# Side-chain swaps in a minibinder against SdhE

The target was the FAD assembly factor SdhE from Alphaproteobacteria.

Target sequence: MTVIPDSPDVVLRPKQKAVLFRAMRRTMSEVERIMQRFIAQELVHMDDVACDRFSELLNQSDADLWDWLTGIKTPPVSVNREDLHRLERYRRE

Starting minibinder: QLSPAERERFERFARLFAQIAENYARKARNKLKYKGKDYSIKVILRIKPKSEDDYEFSFKIIIEEQ

This is the structural model for those sequences.
Amino acid sequence: MTVIPDSPDVVLRPKQKAVLFRAMRRTMSEVERIMQRFIAQELVHMDDVACDRFSELLNQSDADLWDWLTGIKTPPVSVNREDLHRLERYRRE
Amino acid sequence: QLSPAERERFERFARLFAQIAENYARKARNKLKYKGKDYSIKVILRIKPKSEDDYEFSFKIIIEEQ
């Protein structure tokens, strides 16, 4: 039997914790579910730059996020389209 | 002692963090399945309250060759 040495702890950094807490402060259950699915797959791999950038989406209202994610409205140019697209991938999954 | 509301909030975060750790562990296990050897992977979760609204979130993966 071969024992592989223990891996180091994976610790959420302060900016990752901020994203976690803010993503779970949603008023629409549909948006909350999408955020939960995104967080479960992506958060552990996000560096601080990605966390700061994604936080800009987290500042948007749930109504606006839902309208953009469903295509009811076109997001304004100030909204990062790549981050929105990444989030949209978790709407149907 | 946590209030009912604080306990429910903690449990929501704990469940999501467990899911984060499970997804991470599954990806790590998939990377190790080469050469016909089996590996067991165990996950230890730690969620430690630091203050009223602040938690320390960590997990460890333990990998053993079968």

Every structure and binding outcome described here was computed rather than measured.

## F17Y, Y24F and E65A

In the binder's first helix, F17 rested against target L12, and Y24 against target V10, V44 and H45. On its second strand, E65 paired backbones with target T2. Swapping all three was predicted to diminish binding sharply. The variant could not be placed reliably on the target, so the effects of adding one ring hydroxyl, removing another and shortening a strand residue could not be separated.

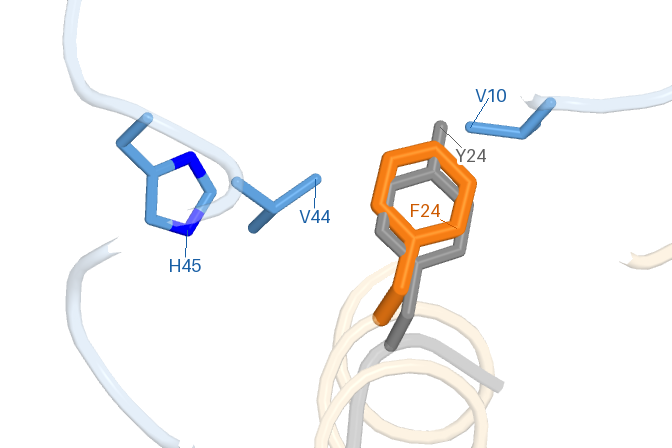
Y24F beside target V10, V44 and H45, with the old side chain in gray, the new one in orange and target residues in blue. In every panel, a dashed line is a polar contact in that particular model; the description keeps to bonds found in a majority of the models.

## Y39I, S58V and F59K

These swaps fell on the binder's strands, where Y39 touched target I4, S58 touched target V11, and F59 met target V10 through both packing and a backbone hydrogen bond. The variant was predicted to bind far worse than the starting design, and its bound position was uncertain. A charged lysine beside the nonpolar V10 was a plausible cause, though it was not tested alone.

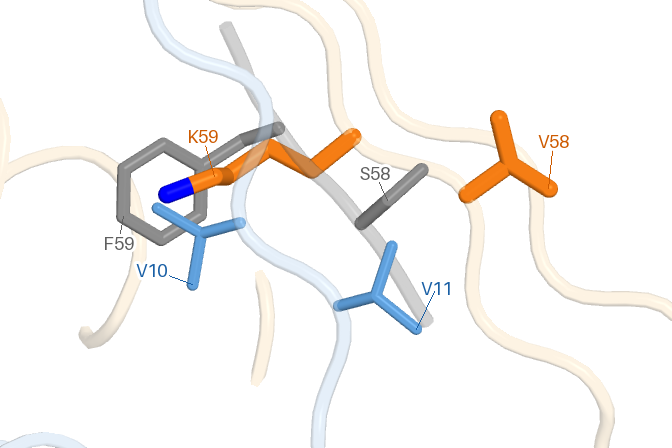
F59K and S58V with target V10 and V11.

## E64R

Near the end of the binder's second strand, E64 only grazed target T2. Arginine left predicted binding about the same and was not kept. It formed a salt bridge with target D6, while binder I62 gained contact with D6 and binder I61 paired backbones with target S7. These additions along the target's N-terminal stretch brought no clear benefit.

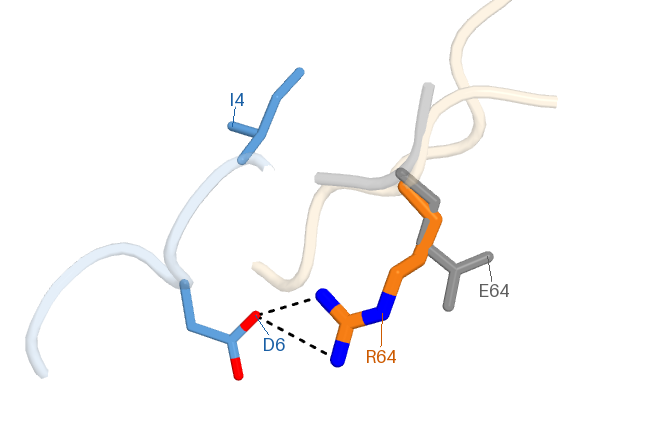
E64R with target I4 and D6.

## D54N

Binder D54, on the second strand, formed a salt bridge with target K17. With asparagine there, the modelled interface deteriorated severely, leaving no dependable bound arrangement. Asparagine is close to aspartate in size but neutral, which suggested that the negative charge mattered.

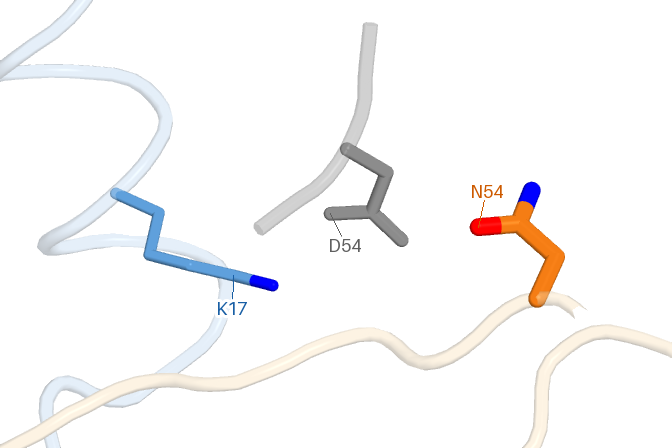
D54N near target K17, with the variant overlaid on the earlier design's pose.

## F13W, L16I and K60R

On the binder's helix, F13 lay against target L20, F21 and M24, and L16 against target L20, M24, Q36, I39 and A40. Binder K60, on the second strand, brushed target D6, S7 and D9. This combination was predicted to bind far worse, and no trustworthy complex emerged. Tryptophan may have been too bulky for the nonpolar patch, but the other swaps could have contributed.

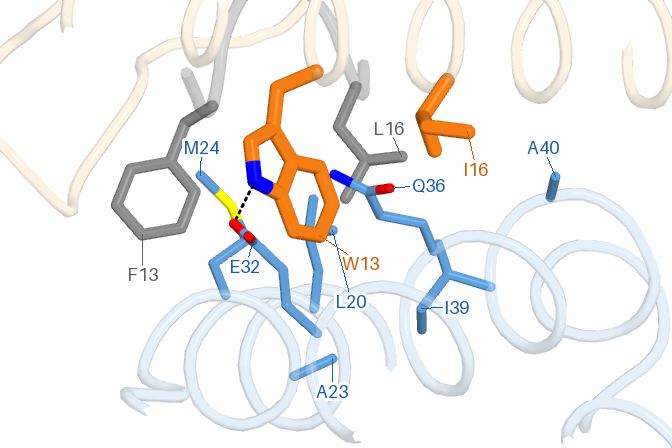
L16I and F13W with target L20, A23, M24, E32, Q36, I39 and A40.

## Q1H, R12K and I20M

Binder Q1 had no lasting target contact. In the helix, R12 formed a salt bridge with target E32 and a hydrogen bond to the backbone of target M24, while I20 touched target I39 and A40. The modelled interface was about as good as before, so the starting design stayed.

H1 still lacked a steady partner, and K12 kept the salt bridge but traded the hydrogen bond for packing against M24. M20 reached target L12, A40, L43 and V44, while binder L16 lost target L20. Gains and losses may have cancelled.

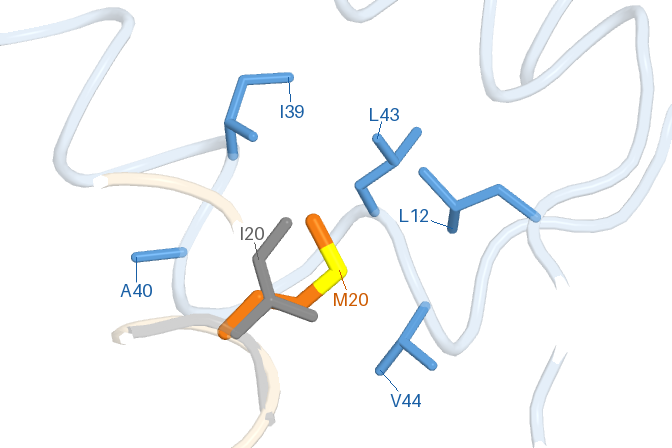
I20M with target L12, I39, A40, L43 and V44.

## Y24W

The ring of binder Y24 sat against target V10, V44 and H45. Enlarging it to tryptophan was predicted to diminish binding. W24 touched the same residues, binder I20 gained target V44, and binder R12 exchanged its hydrogen bond to target M24 for packing. These shifts did not clearly explain the loss, although the larger ring may have fitted less comfortably.

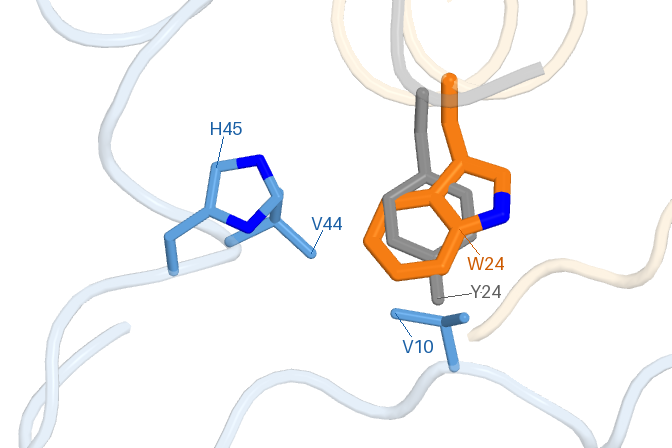
Y24W with target V10, V44 and H45.

## D54Y

This swap put tyrosine in place of binder D54, the salt-bridge partner of target K17. The variant was predicted to bind much worse and had no reliable placement. As with asparagine, loss of the charge was a likely reason, perhaps compounded by the ring's bulk.

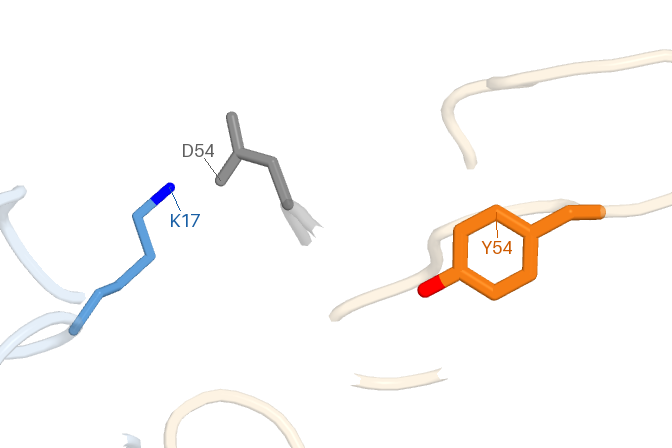
D54Y near target K17, superimposed on the earlier design's pose.

## R12M

Binder R12 reached from the helix to target E32 and the backbone of target M24. Methionine made little difference to predicted binding and was not adopted. It lost both polar interactions and lay against M24 instead. Either the salt bridge contributed little, or the nonpolar contact made up for it.

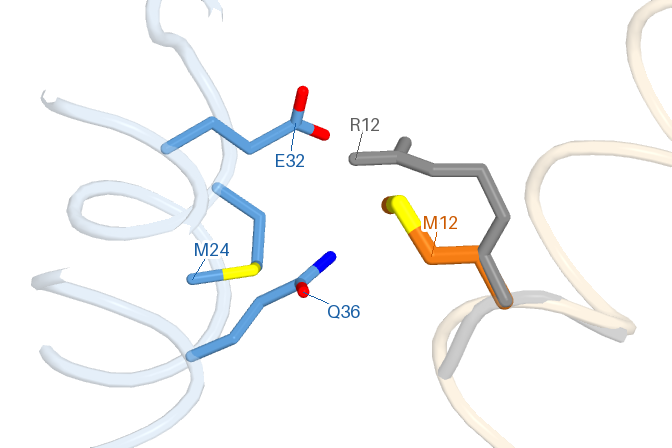
R12M with target M24, E32 and Q36.

## F57T

On the binder's second strand, F57 paired backbones with target L12 and nestled among target L12, K17, L20 and F21. The modelled interface deteriorated drastically with threonine, and the binder's position became uncertain. Threonine suits a strand, but it was probably too small and polar to fill the space left by the ring.

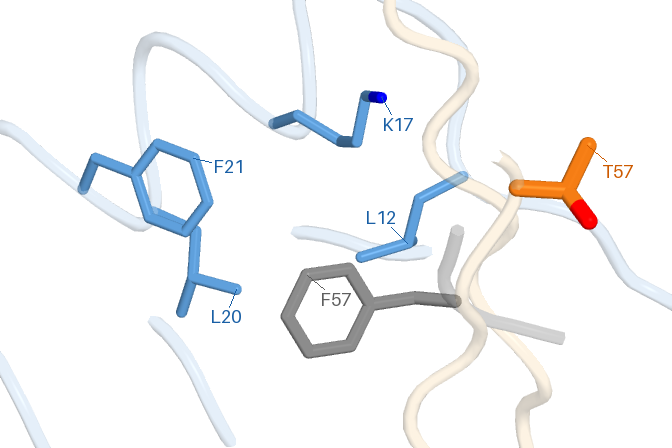
F57T among target L12, K17, L20 and F21, overlaid on the earlier design's pose.

## D54E

Here binder D54, opposite target K17, was lengthened by one methylene group. The swap was predicted to diminish binding greatly, with no convincing docked structure. Since glutamate is also negative, charge alone could not explain the preference. Taken with asparagine and tyrosine, this suggested a need for both the charge and the short reach of aspartate.

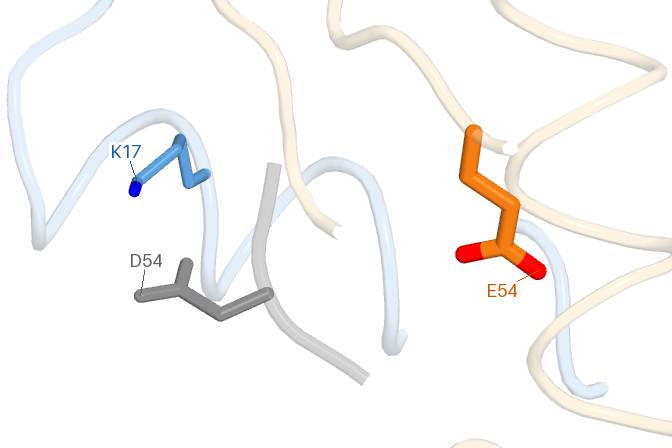
D54E near target K17, shown on the earlier design's pose.

## F59L

Binder F59 lay against target V10 and shared a backbone hydrogen bond with it. The leucine variant was predicted to bind far worse and could not be positioned with confidence. Leucine is hydrophobic and has the same backbone groups, so the ring's size or flat shape probably mattered, either at the interface or within the binder's fold.

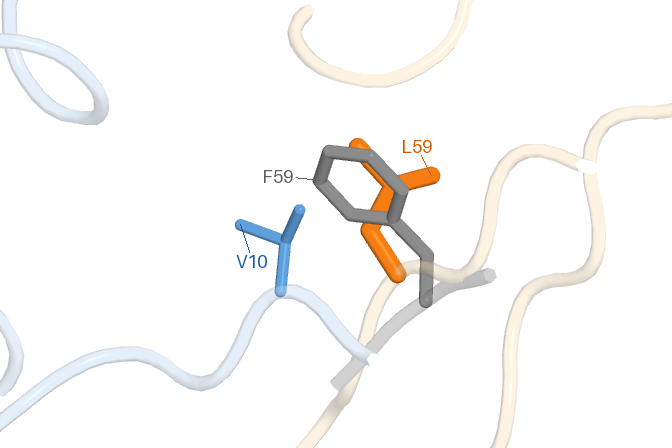
F59L beside target V10, superimposed on the earlier design's pose.

## E22R

E22, on the binder's helix, made no persistent contact with the target. Reversing its charge was predicted to boost binding, and this variant became the best design so far. R22 had no steady target partner either, so direct contacts did not explain the gain. Longer-range electrostatics or an effect on the helix itself were possibilities.

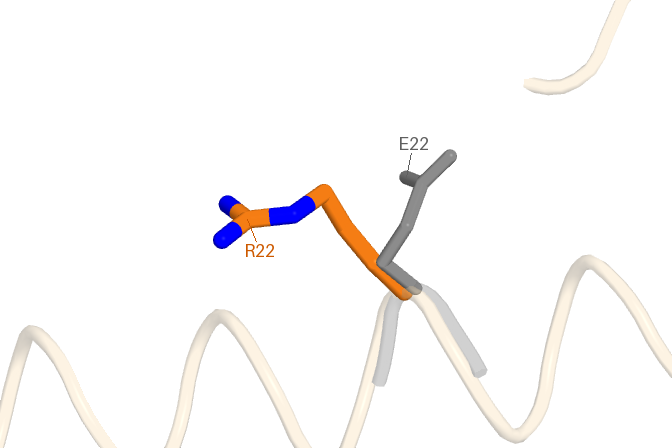
E22R, with no target residue near enough to be drawn.

## N23M, K60L and E64A

In the design carrying E22R, helix residue N23 hydrogen-bonded to the backbone of target A40 and touched target Q41. On the binder's second strand, K60 now formed a salt bridge with target D9, and E64 skimmed target T2. The three swaps made the modelled interface deteriorate badly, and no reliable complex remained. Nonpolar side chains could supply neither the hydrogen bond nor the salt bridge, and either loss may have mattered.

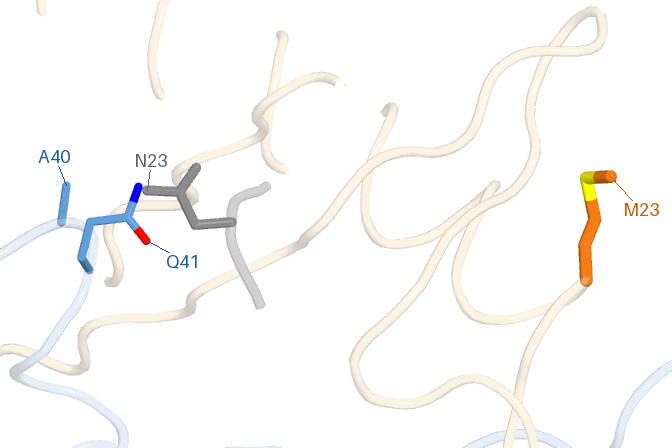
N23M with target A40 and Q41, overlaid on the earlier design's pose.

## F13L, L16I and K27R

All three swaps lay on the binder's helix. F13 had contacted target L20, F21 and M24, L16 had spanned target L20, M24, Q36, I39 and A40, and K27 had hydrogen-bonded to target Q41. The variant was predicted to bind better and became the best design so far, with E22R retained.

L13 kept target L20 and F21, I16 let go of only L20, and R27 hydrogen-bonded to target H45 instead. Binder I20 also gained target V44. The helix may have settled more favorably, but no single swap could be credited. L16I had also appeared in the much poorer variant with F13W and K60R, so its companions seemed to matter.

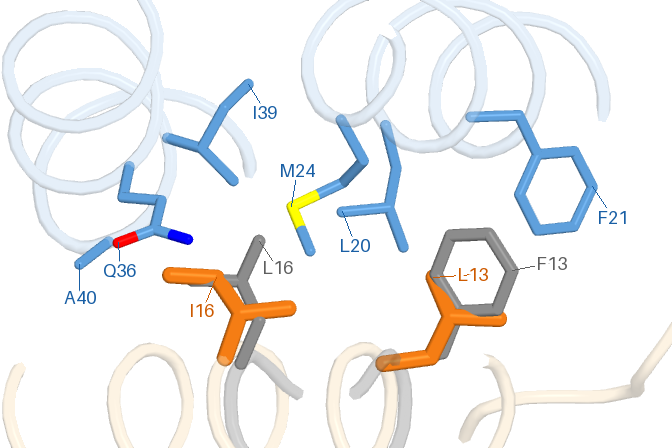
L16I and F13L with target L20, F21, M24, Q36, I39 and A40.

## Q19E, I20M and Y55M

In the updated binder, helix residue Q19 touched target A40, and I20 touched target I39, A40 and V44. Strand residue Y55 hydrogen-bonded through its backbone to target K17. Together these swaps were predicted to diminish binding steeply.

E19 and M55 preserved the old contacts, M20 reached target L12, A40, L43 and V44, and binder L13 gained target M24, so the contacts offered little explanation. A new charge against A40 or the loss of the tyrosine ring may have been costly. I20M had earlier been tolerated in different company.

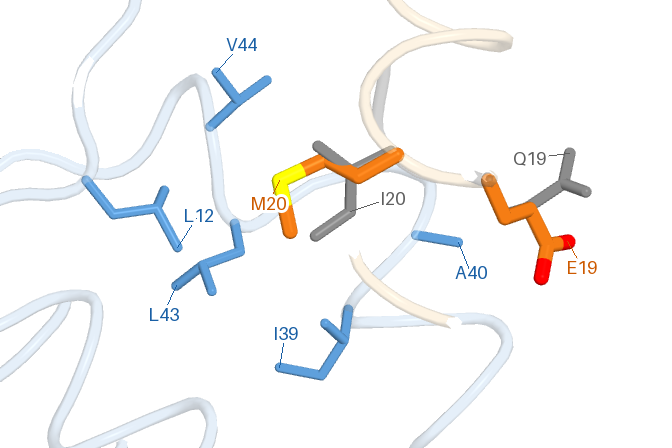
I20M and Q19E with target L12, I39, A40, L43 and V44.

## R9H, Y24H and I63Y

On the binder's helix, R9 lightly brushed target F21, while Y24 leaned on target V10, V44 and H45. Strand residue I63 just reached target V3. Compared with the best design so far, the modelled interface deteriorated greatly.

H9 had no steady contact, H24 only grazed the tyrosine's former partners, and Y63 skimmed target I4 and S7. Binder I20 also lost target V44. Weaker packing by the smaller, more polar H24 was a likely contributor, though it was not isolated.

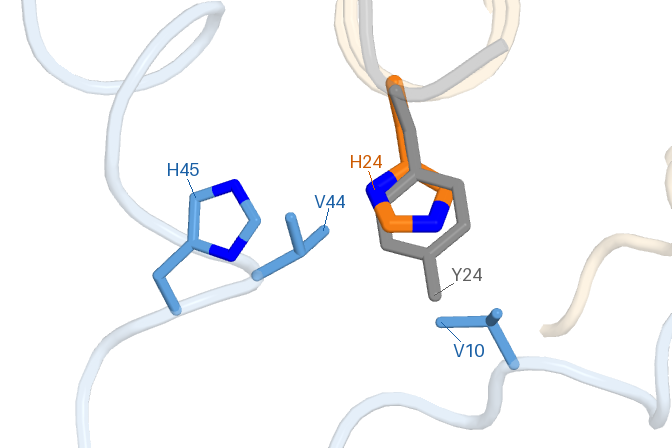
Y24H with target V10, V44 and H45.

## The resulting design

The best design overall carried F13L, L16I, E22R and K27R. It was predicted to bind better than the starting design, and its interface was modelled with confidence.

Final sequence: QLSPAERERFERLARIFAQIARNYARRARNKLKYKGKDYSIKVILRIKPKSEDDYEFSFKIIIEEQ

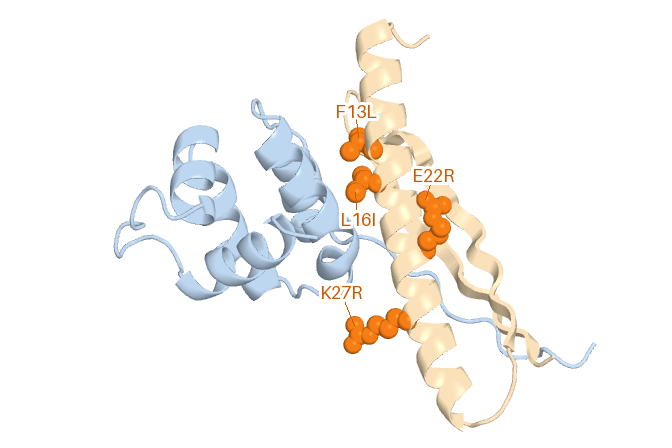
The whole final complex, with the target in pale blue, the binder in pale orange and the side chains that differ from the start as orange spheres.

## What SdhE wants from a binder

The predictions favored a binder strand that paired backbones with target V10 and L12 and carried three particular side chains. These were aspartate at 54 opposite target K17, phenylalanine at 57 against target L12, L20 and F21, and phenylalanine at 59 against target V10 and V44. Every single swap tried at these positions was strongly disfavored, even the conservative D54E and F59L.

On the binder's helix, the favored design covered the target surface around L12, L20, F21, M24, I39 and V44 with nonpolar residues at 13, 16, 17 and 20. Tyrosine was preferred to tryptophan at 24. Binder N23 and R27 added hydrogen bonds to target A40 and H45, although neither was tested alone. Arginine was favored over glutamate at 22 despite lacking a steady contact, while position 12 tolerated losing its salt bridge.

The changes to avoid, according to these predictions, were altering the charge or length of binder D54, shrinking the rings at 57 and 59, and enlarging the one at 24. Histidine or phenylalanine at 24, tryptophan at 13 and glutamate at 19 also warranted caution, though each appeared only alongside other swaps.